# Reading a minibinder's interface with a viral uracil-DNA glycosylase

The target is a type-4 uracil-DNA glycosylase from a viral metagenome, possibly one domain of it: MHPKDIIDYECEDCDLHKLRTNVVWGNGNYLSKIAFIGESPGASEDEEGLAFVGDSGILLMKTFWALKRQKKEFLYLNILRCRPPKNRNPSKIEIRACDKYLRKQIQCCPNLKVLVALGRVSWTALTGSELSVIANHGKVIKNGKFKILYTYHPSFLLRNRNIEIKKDFIRDIRKAINLSRGGRI

The starting design is a minibinder of 69 residues: MSEEESEKAFLYLVDGDEDDNGGVYFNPDLITNLEDFEEYLRILSPKQREKLLKYLKEHPEELEKIISK

In silico complex, binder last:
Amino acid sequence: MHPKDIIDYECEDCDLHKLRTNVVWGNGNYLSKIAFIGESPGASEDEEGLAFVGDSGILLMKTFWALKRQKKEFLYLNILRCRPPKNRNPSKIEIRACDKYLRKQIQCCPNLKVLVALGRVSWTALTGSELSVIANHGKVIKNGKFKILYTYHPSFLLRNRNIEIKKDFIRDIRKAINLSRGGRI
Amino acid sequence: MSEEESEKAFLYLVDGDEDDNGGVYFNPDLITNLEDFEEYLRILSPKQREKLLKYLKEHPEELEKIISK
């Protein structure tokens, strides 16, 4: 079953259905060993119906090309599937209401081994932990059959000129890819 | 590929301009079809895209590899 088929595209379990243009299931390859999990759809994603097609998605793609990897290799999901107005942070109520889709989407992907939590909202939703990303980027925990790796949300890099954060980000992405390959390779 | 090489490439793609003489970052081995090429163009700035297209015009063998996929 494809993770796009998990979604009720008429869902009204939170108030965001009143404001969205499209329900955004995610994007990419459901046979991937890695899912990159962001926060919520932005304006471009809401319009196009696909995750990670805006500026944050483009920045993430730049790390893949720099690592000689392709966007099409990976799975992309968000904590929410509906755009919050003006791209505000998701509320706890919205996260809880949408979590059933996220859980089923992760479970239906047969090869998935590594989840990359892009930012604190994603990390907290996946792990319950409220650790700061600045102090904890690169952290890996085990959650059942999955490893969850914490790093920055790409939007933070768009607004922050610190070169060391950019280097840390691509190092974290490389680490996630290596983890998905089992280290034995 | 070394961390240094990937970091340099990433900084070129993100910061968009100054590197060692304005070189073109392009790896045709990552392009498996025209859709891949179109996705690569989307991550480039207008200036970077212009440089790549000039490079491909001057190197028709590289362009042929892309259009023949």

The site is largely helical. One stretch of the target runs from Ile58 through Trp65 into a loop bearing Lys68 and Gln70. Another, rich in positive charge, runs from Leu157 to Arg174. The binder meets them mainly with its first two helices and the loop between.

None of these binders has been made or assayed, and all structures and binding effects are computed. Each mutant is compared with the running best, initially the starting design.

## 1. What does E7P do in the binder's first helix?

Result: The mutant is predicted to bind much more weakly. Glu7 lies against the target's Lys167 and forms a salt bridge with Arg171, while the proline version cannot be placed reliably. Proline removes the charge and lacks the backbone NH that helices use for hydrogen bonding, and either could be responsible.

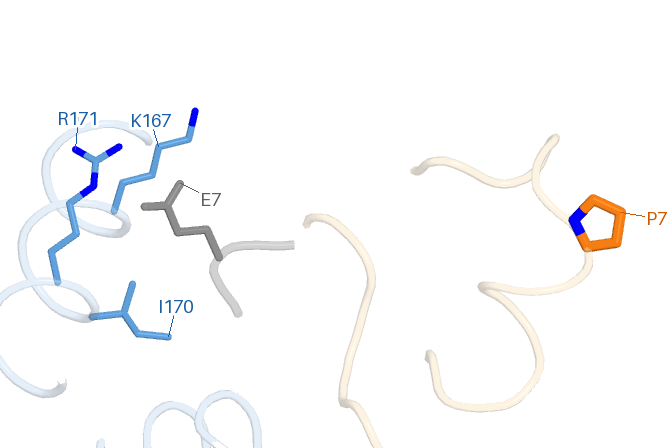
E7P overlaid on the earlier pose near Lys167, Ile170 and Arg171, with the old side chain gray, the new one orange and target residues blue. Here and below, any dashes link polar atoms that lie close in one sampled model; the discussion ignores those that don't recur across predictions.

## 2. How do L30E and I31A in the loop combine with D36E in the second helix?

Result: Predicted affinity falls sharply. Leu30 and Ile31 both rest on the target's Trp65, Leu30 also reaches Lys68, and Asp36 pairs with the target's Lys72. The mutant has no dependable pose. Stripping hydrophobic cover from the tryptophan is a plausible cause, but the three mutations cannot be separated.

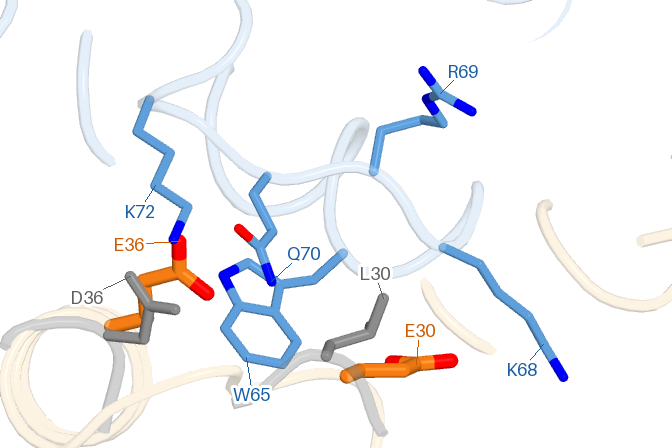
L30E and D36E overlaid on the earlier pose, near the target's Trp65, Lys68, Gln70 and Lys72.

## 3. What happens with V14L, L30E and I43Q together?

Result: Binding is predicted to be far weaker. In the starting design, first-helix Val14 touches the target's Lys166, loop residue Leu30 covers Trp65, and second-helix Ile43 sits against the target's Ile58, Met61, Lys62 and Trp65. The mutant's placement is uncertain. Two hydrophobic contact residues turn polar, which may explain the loss. L30E also appears in mutant 2, making it a suspect, though it is never tried alone.

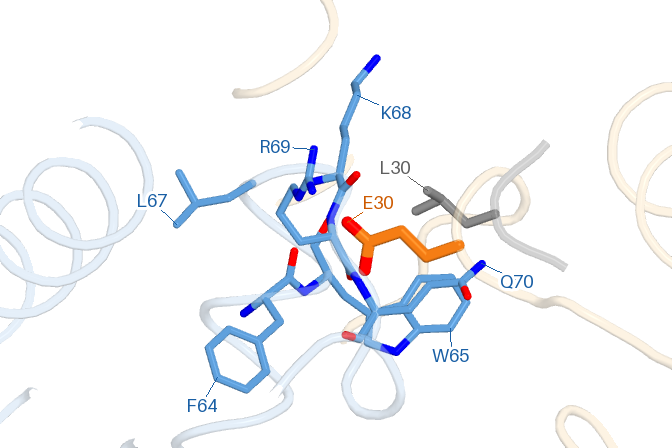
L30E overlaid on the earlier pose, near the target's Trp65, Leu67, Lys68 and Gln70.

## 4. What does Y40W do in the second helix?

Result: This mutant is predicted to bind more weakly. Tyr40 leans on the target's Trp65, and with tryptophan in its place no trustworthy arrangement emerges. The larger ring system may not fit, or the tyrosine hydroxyl may be missed.

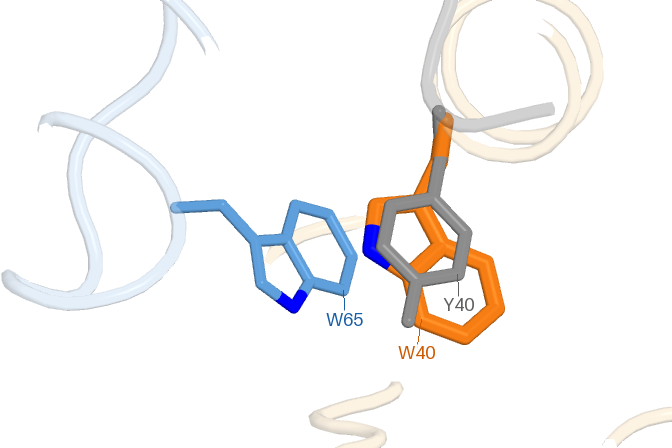
Y40W beside the target's Trp65.

## 5. How does D15R fare in the first helix?

Result: Predicted affinity is about the same. Asp15 forms a salt bridge with the target's Lys166, whereas Arg15 only grazes Ile163. Since even reversing the charge costs little, that bridge seems dispensable. Exposed ion pairs often contribute modestly because water competes for both partners.

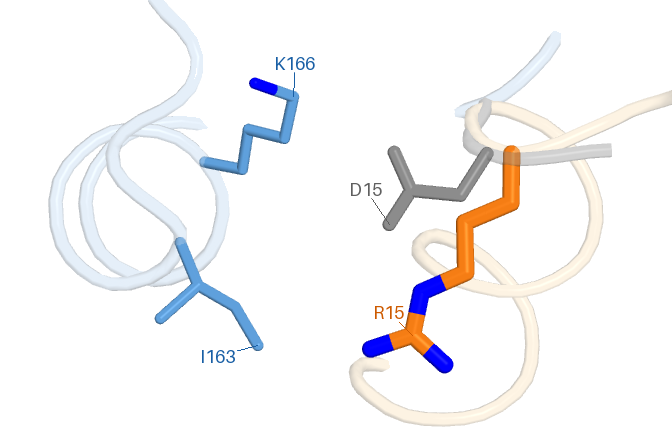
D15R with the target's Ile163 and Lys166.

## 6. What about S6F, earlier in the same helix?

Result: Predicted affinity drops steeply. Ser6 makes a hydrogen bond to the target's Arg174, and the phenylalanine mutant finds no convincing pose. The ring cannot replace that bond and probably crowds a space suited to a small residue.

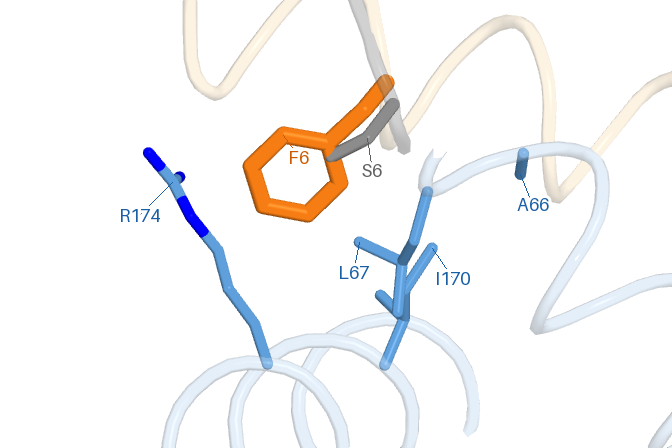
S6F near the target's Ala66, Leu67, Ile170 and Arg174.

## 7. What does R42N do in the second helix?

Result: Predicted binding hardly changes. Arg42 just brushes the target's Val53 and Ile58, and Asn42 makes no lasting contact. The binder's neighboring Ile43 also loses touch with the target's Met61. Position 42 appears peripheral, and the starting design remains the running best.

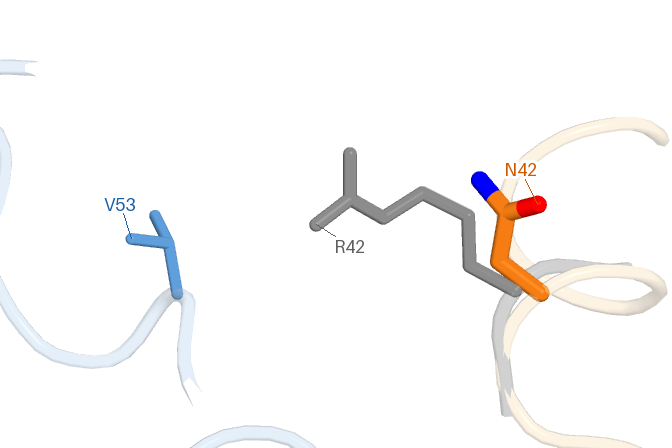
R42N near the target's Val53.

## 8. What does I43F do, one residue along?

Result: The mutant is predicted to bind more tightly and becomes the running best. Phe43 meets the same target residues as Ile43: Ile58, Met61, Lys62 and Trp65. Its broad ring probably covers this patch more fully, including the nonpolar stem of the lysine. The gain comes even though the binder's Asp36 loses its salt bridge to Lys72.

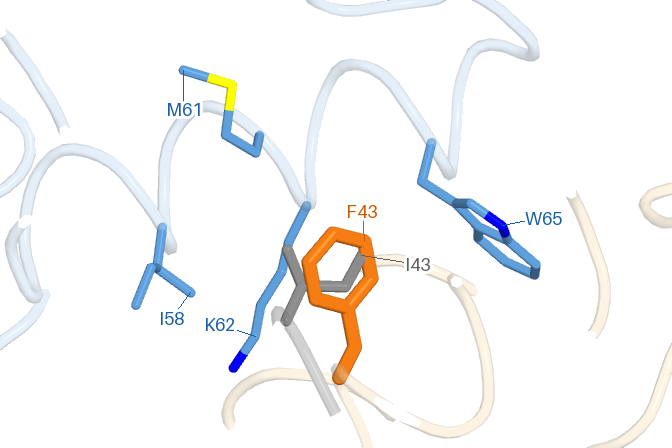
I43F among the target's Ile58, Met61, Lys62 and Trp65.

## 9. How does E7K fare in the first helix?

Result: Much weaker binding is predicted. Glu7 pairs with the target's Arg171, while the lysine mutant cannot be positioned with confidence. Lysine would bring a positive charge up to Arg171 and Lys167. Unlike proline, it suits helices, so the two mutants together suggest that the acidic side chain itself matters.

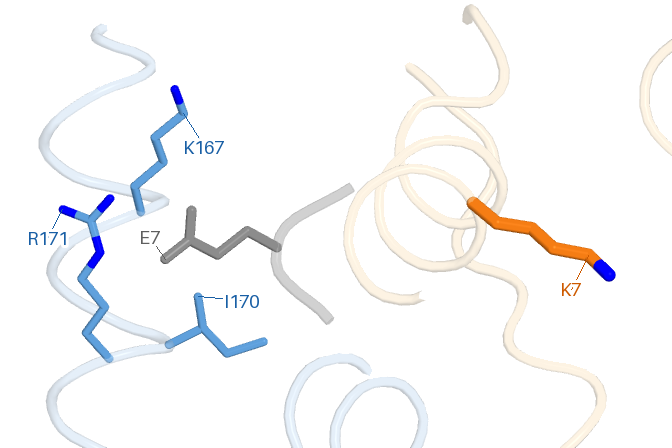
E7K overlaid on the earlier pose, near the target's Lys167, Ile170 and Arg171.

## 10. What does F43V do in the second helix?

Result: Predicted affinity falls. Val43 still reaches the target's Ile58, Met61, Lys62 and Trp65, and the salt bridge from the binder's Asp36 to Lys72 returns. The likely difference is how much surface the smaller side chain buries. With both isoleucine and valine trailing phenylalanine, filling this patch seems to count for more than that bridge.

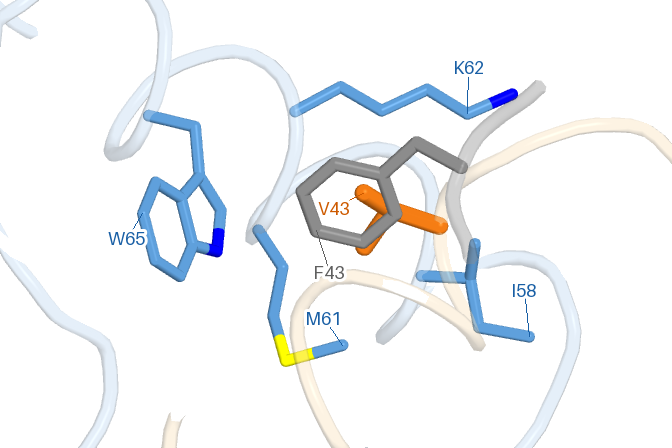
F43V among the target's Ile58, Met61, Lys62 and Trp65.

## 11. How does D15N in the first helix combine with D29E and I31V in the loop?

Result: The mutant is predicted to bind much more tightly, and all three mutations join Phe43 in the running best. Asn15 replaces the salt bridge to the target's Lys166 with a hydrogen bond. Glu29 makes a backbone hydrogen bond with Lys68, where Asp29 had no steady partner. Val31 keeps the contact that Ile31 had with Trp65.

Elsewhere, the target's Ala66 gains a hydrogen bond from Ser6 to its backbone and a contact with Leu30, while losing the binder's Ala9. The binder's Met1 and Glu7 slip away from Lys68 and Lys167, respectively. The interface seems to settle a little differently, and no single mutation can take the credit.

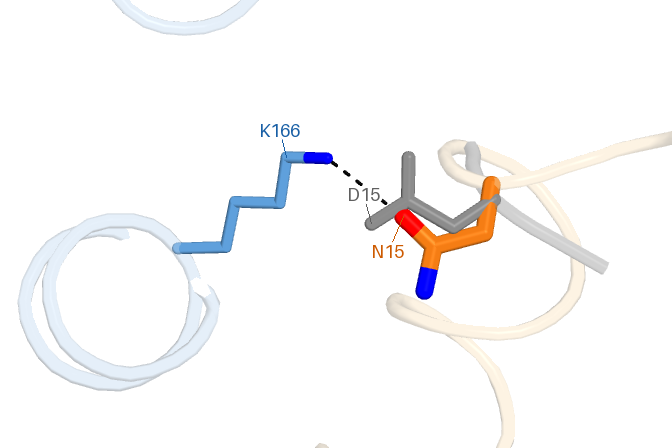
D15N beside the target's Lys166.

## 12. What does E29Q do in the loop?

Result: Predicted affinity holds steady. The backbone hydrogen bond between Glu29 and the target's Lys68 gives way to a glancing contact, and the binder's Asp36 picks up a salt bridge to that lysine. The new pairing may compensate, or Glu29 may contribute little alone. The running best keeps the glutamate.

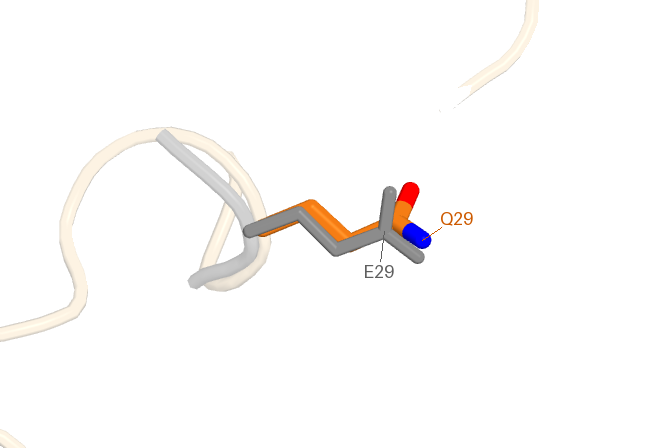
E29Q, with no target residue close enough to be drawn.

## 13. What happens with F10Y, E18L and F43Y together?

Result: This combination is predicted to bind more weakly. First-helix Phe10 nestles among the target's Leu59, Lys62, Thr63, Leu157, Lys166, Phe169 and Ile170. Tyr10 gains a hydrogen bond to Thr63 and touches Ala66, but loses Leu59, Leu157 and Phe169. In the loop, Leu18 gives up the salt bridge from Glu18 to the target's Arg161. In the second helix, Tyr43 loses the target's Ile58.

The added hydroxyls may sit poorly in these nonpolar surroundings, although neither tyrosine is tried alone.

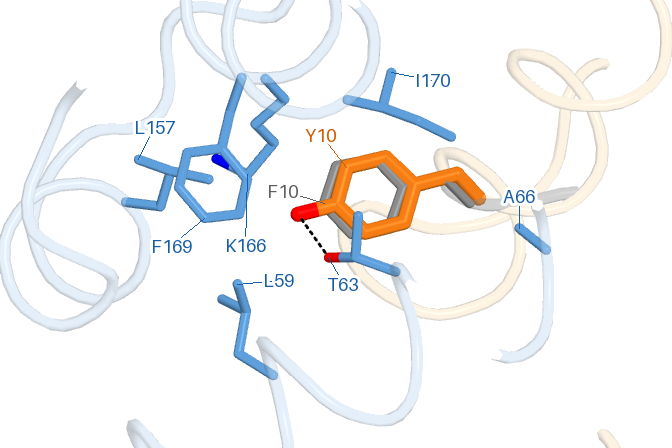
F10Y among the target's Leu59, Thr63, Leu157, Phe169 and Ile170.

## 14. What does E18K do in the loop?

Result: There is no clear shift in predicted affinity. Lys18 has no stable partner, so the bridge to the target's Arg161 disappears, as does the hydrogen bond from the binder's Asn15 to Lys166. Both seem expendable, which points toward the tyrosines as the likelier trouble in mutant 13.

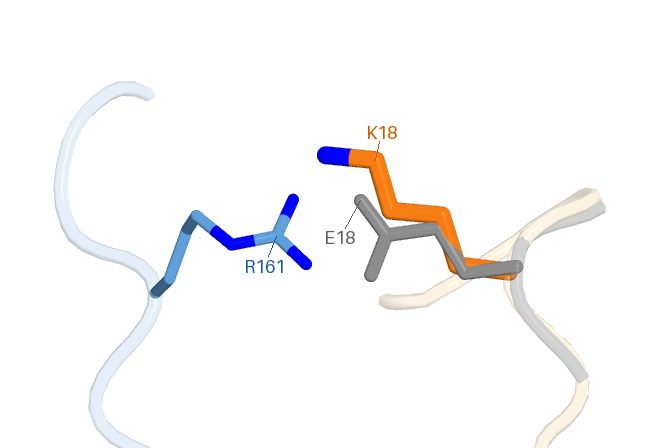
E18K near the target's Arg161.

## 15. How does E39K fare in the second helix?

Result: The mutant is predicted to bind about as tightly as the running best. Glu39 and Lys39 both lie against the target's Trp65, probably through their hydrocarbon stems, which would explain the indifference to charge. Nearby, the binder's Asp36 gains contact with Trp65 as Val31 loses it. Met1 regains the target's Lys68, while Glu29 loses its bond to Lys68 and Leu30 leaves Ala66. The mutation is not kept.

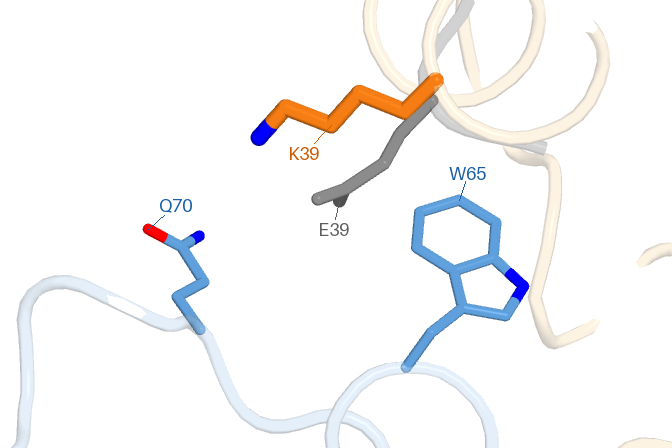
E39K with the target's Trp65 and Gln70.

## 16. What does F37L do in the second helix?

Result: Predicted affinity rises, and the mutant becomes the running best. Neither Phe37 nor Leu37 makes a sustained contact with the target, so the contacts do not explain the gain. Leucine favors helices and might improve the binder's own packing, but that is conjecture.

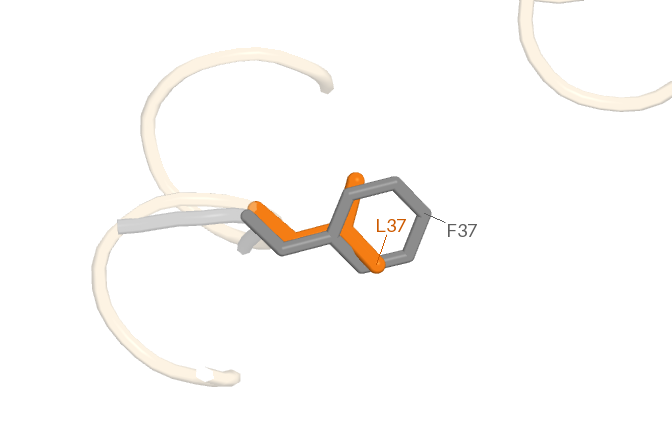
F37L, with no target residue close enough to be drawn.

## What this target wants from a binder

The best design overall is mutant 16, carrying D15N, D29E, I31V, F37L and I43F: MSEEESEKAFLYLVNGDEDDNGGVYFNPELVTNLEDLEEYLRFLSPKQREKLLKYLKEHPEELEKIISK

Its interface is modelled with confidence, and it is predicted to bind much more tightly than the starting design.

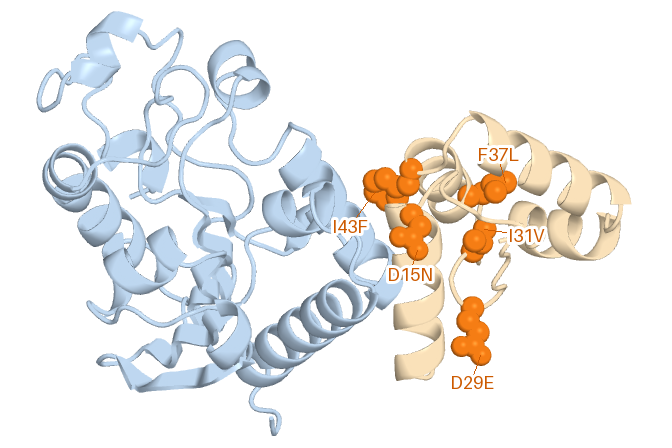
The final complex, with the target pale blue, the binder pale orange and side chains that differ from the start shown as orange spheres.

The predictions favor two hydrophobic anchors. The binder's Phe10 sits between the target's two helical stretches, flanked by Leu11, Leu13 and Val14. Phe43 covers the target's Ile58, Met61, Lys62 and Trp65, outperforming isoleucine and valine. The binder's Leu30, Val31 and Tyr40 add further cover around Trp65.

Toward the target's Arg171 and Arg174, the predictions favor an acidic residue at binder position 7 and a small hydrogen-bonding one at position 6. Charge seems to matter much less at positions 15, 18, 29, 39 and 42. Asn15, Glu29 and Val31 are favored as a set, and Leu37 helps without a steady target contact.

The predictions argue against proline or lysine at position 7, a bulky ring at 6, tryptophan at 40 and a small side chain at 43. Less certainly, since these mutations come only in combinations, they also discourage adding polar groups at positions 10, 30 and 43.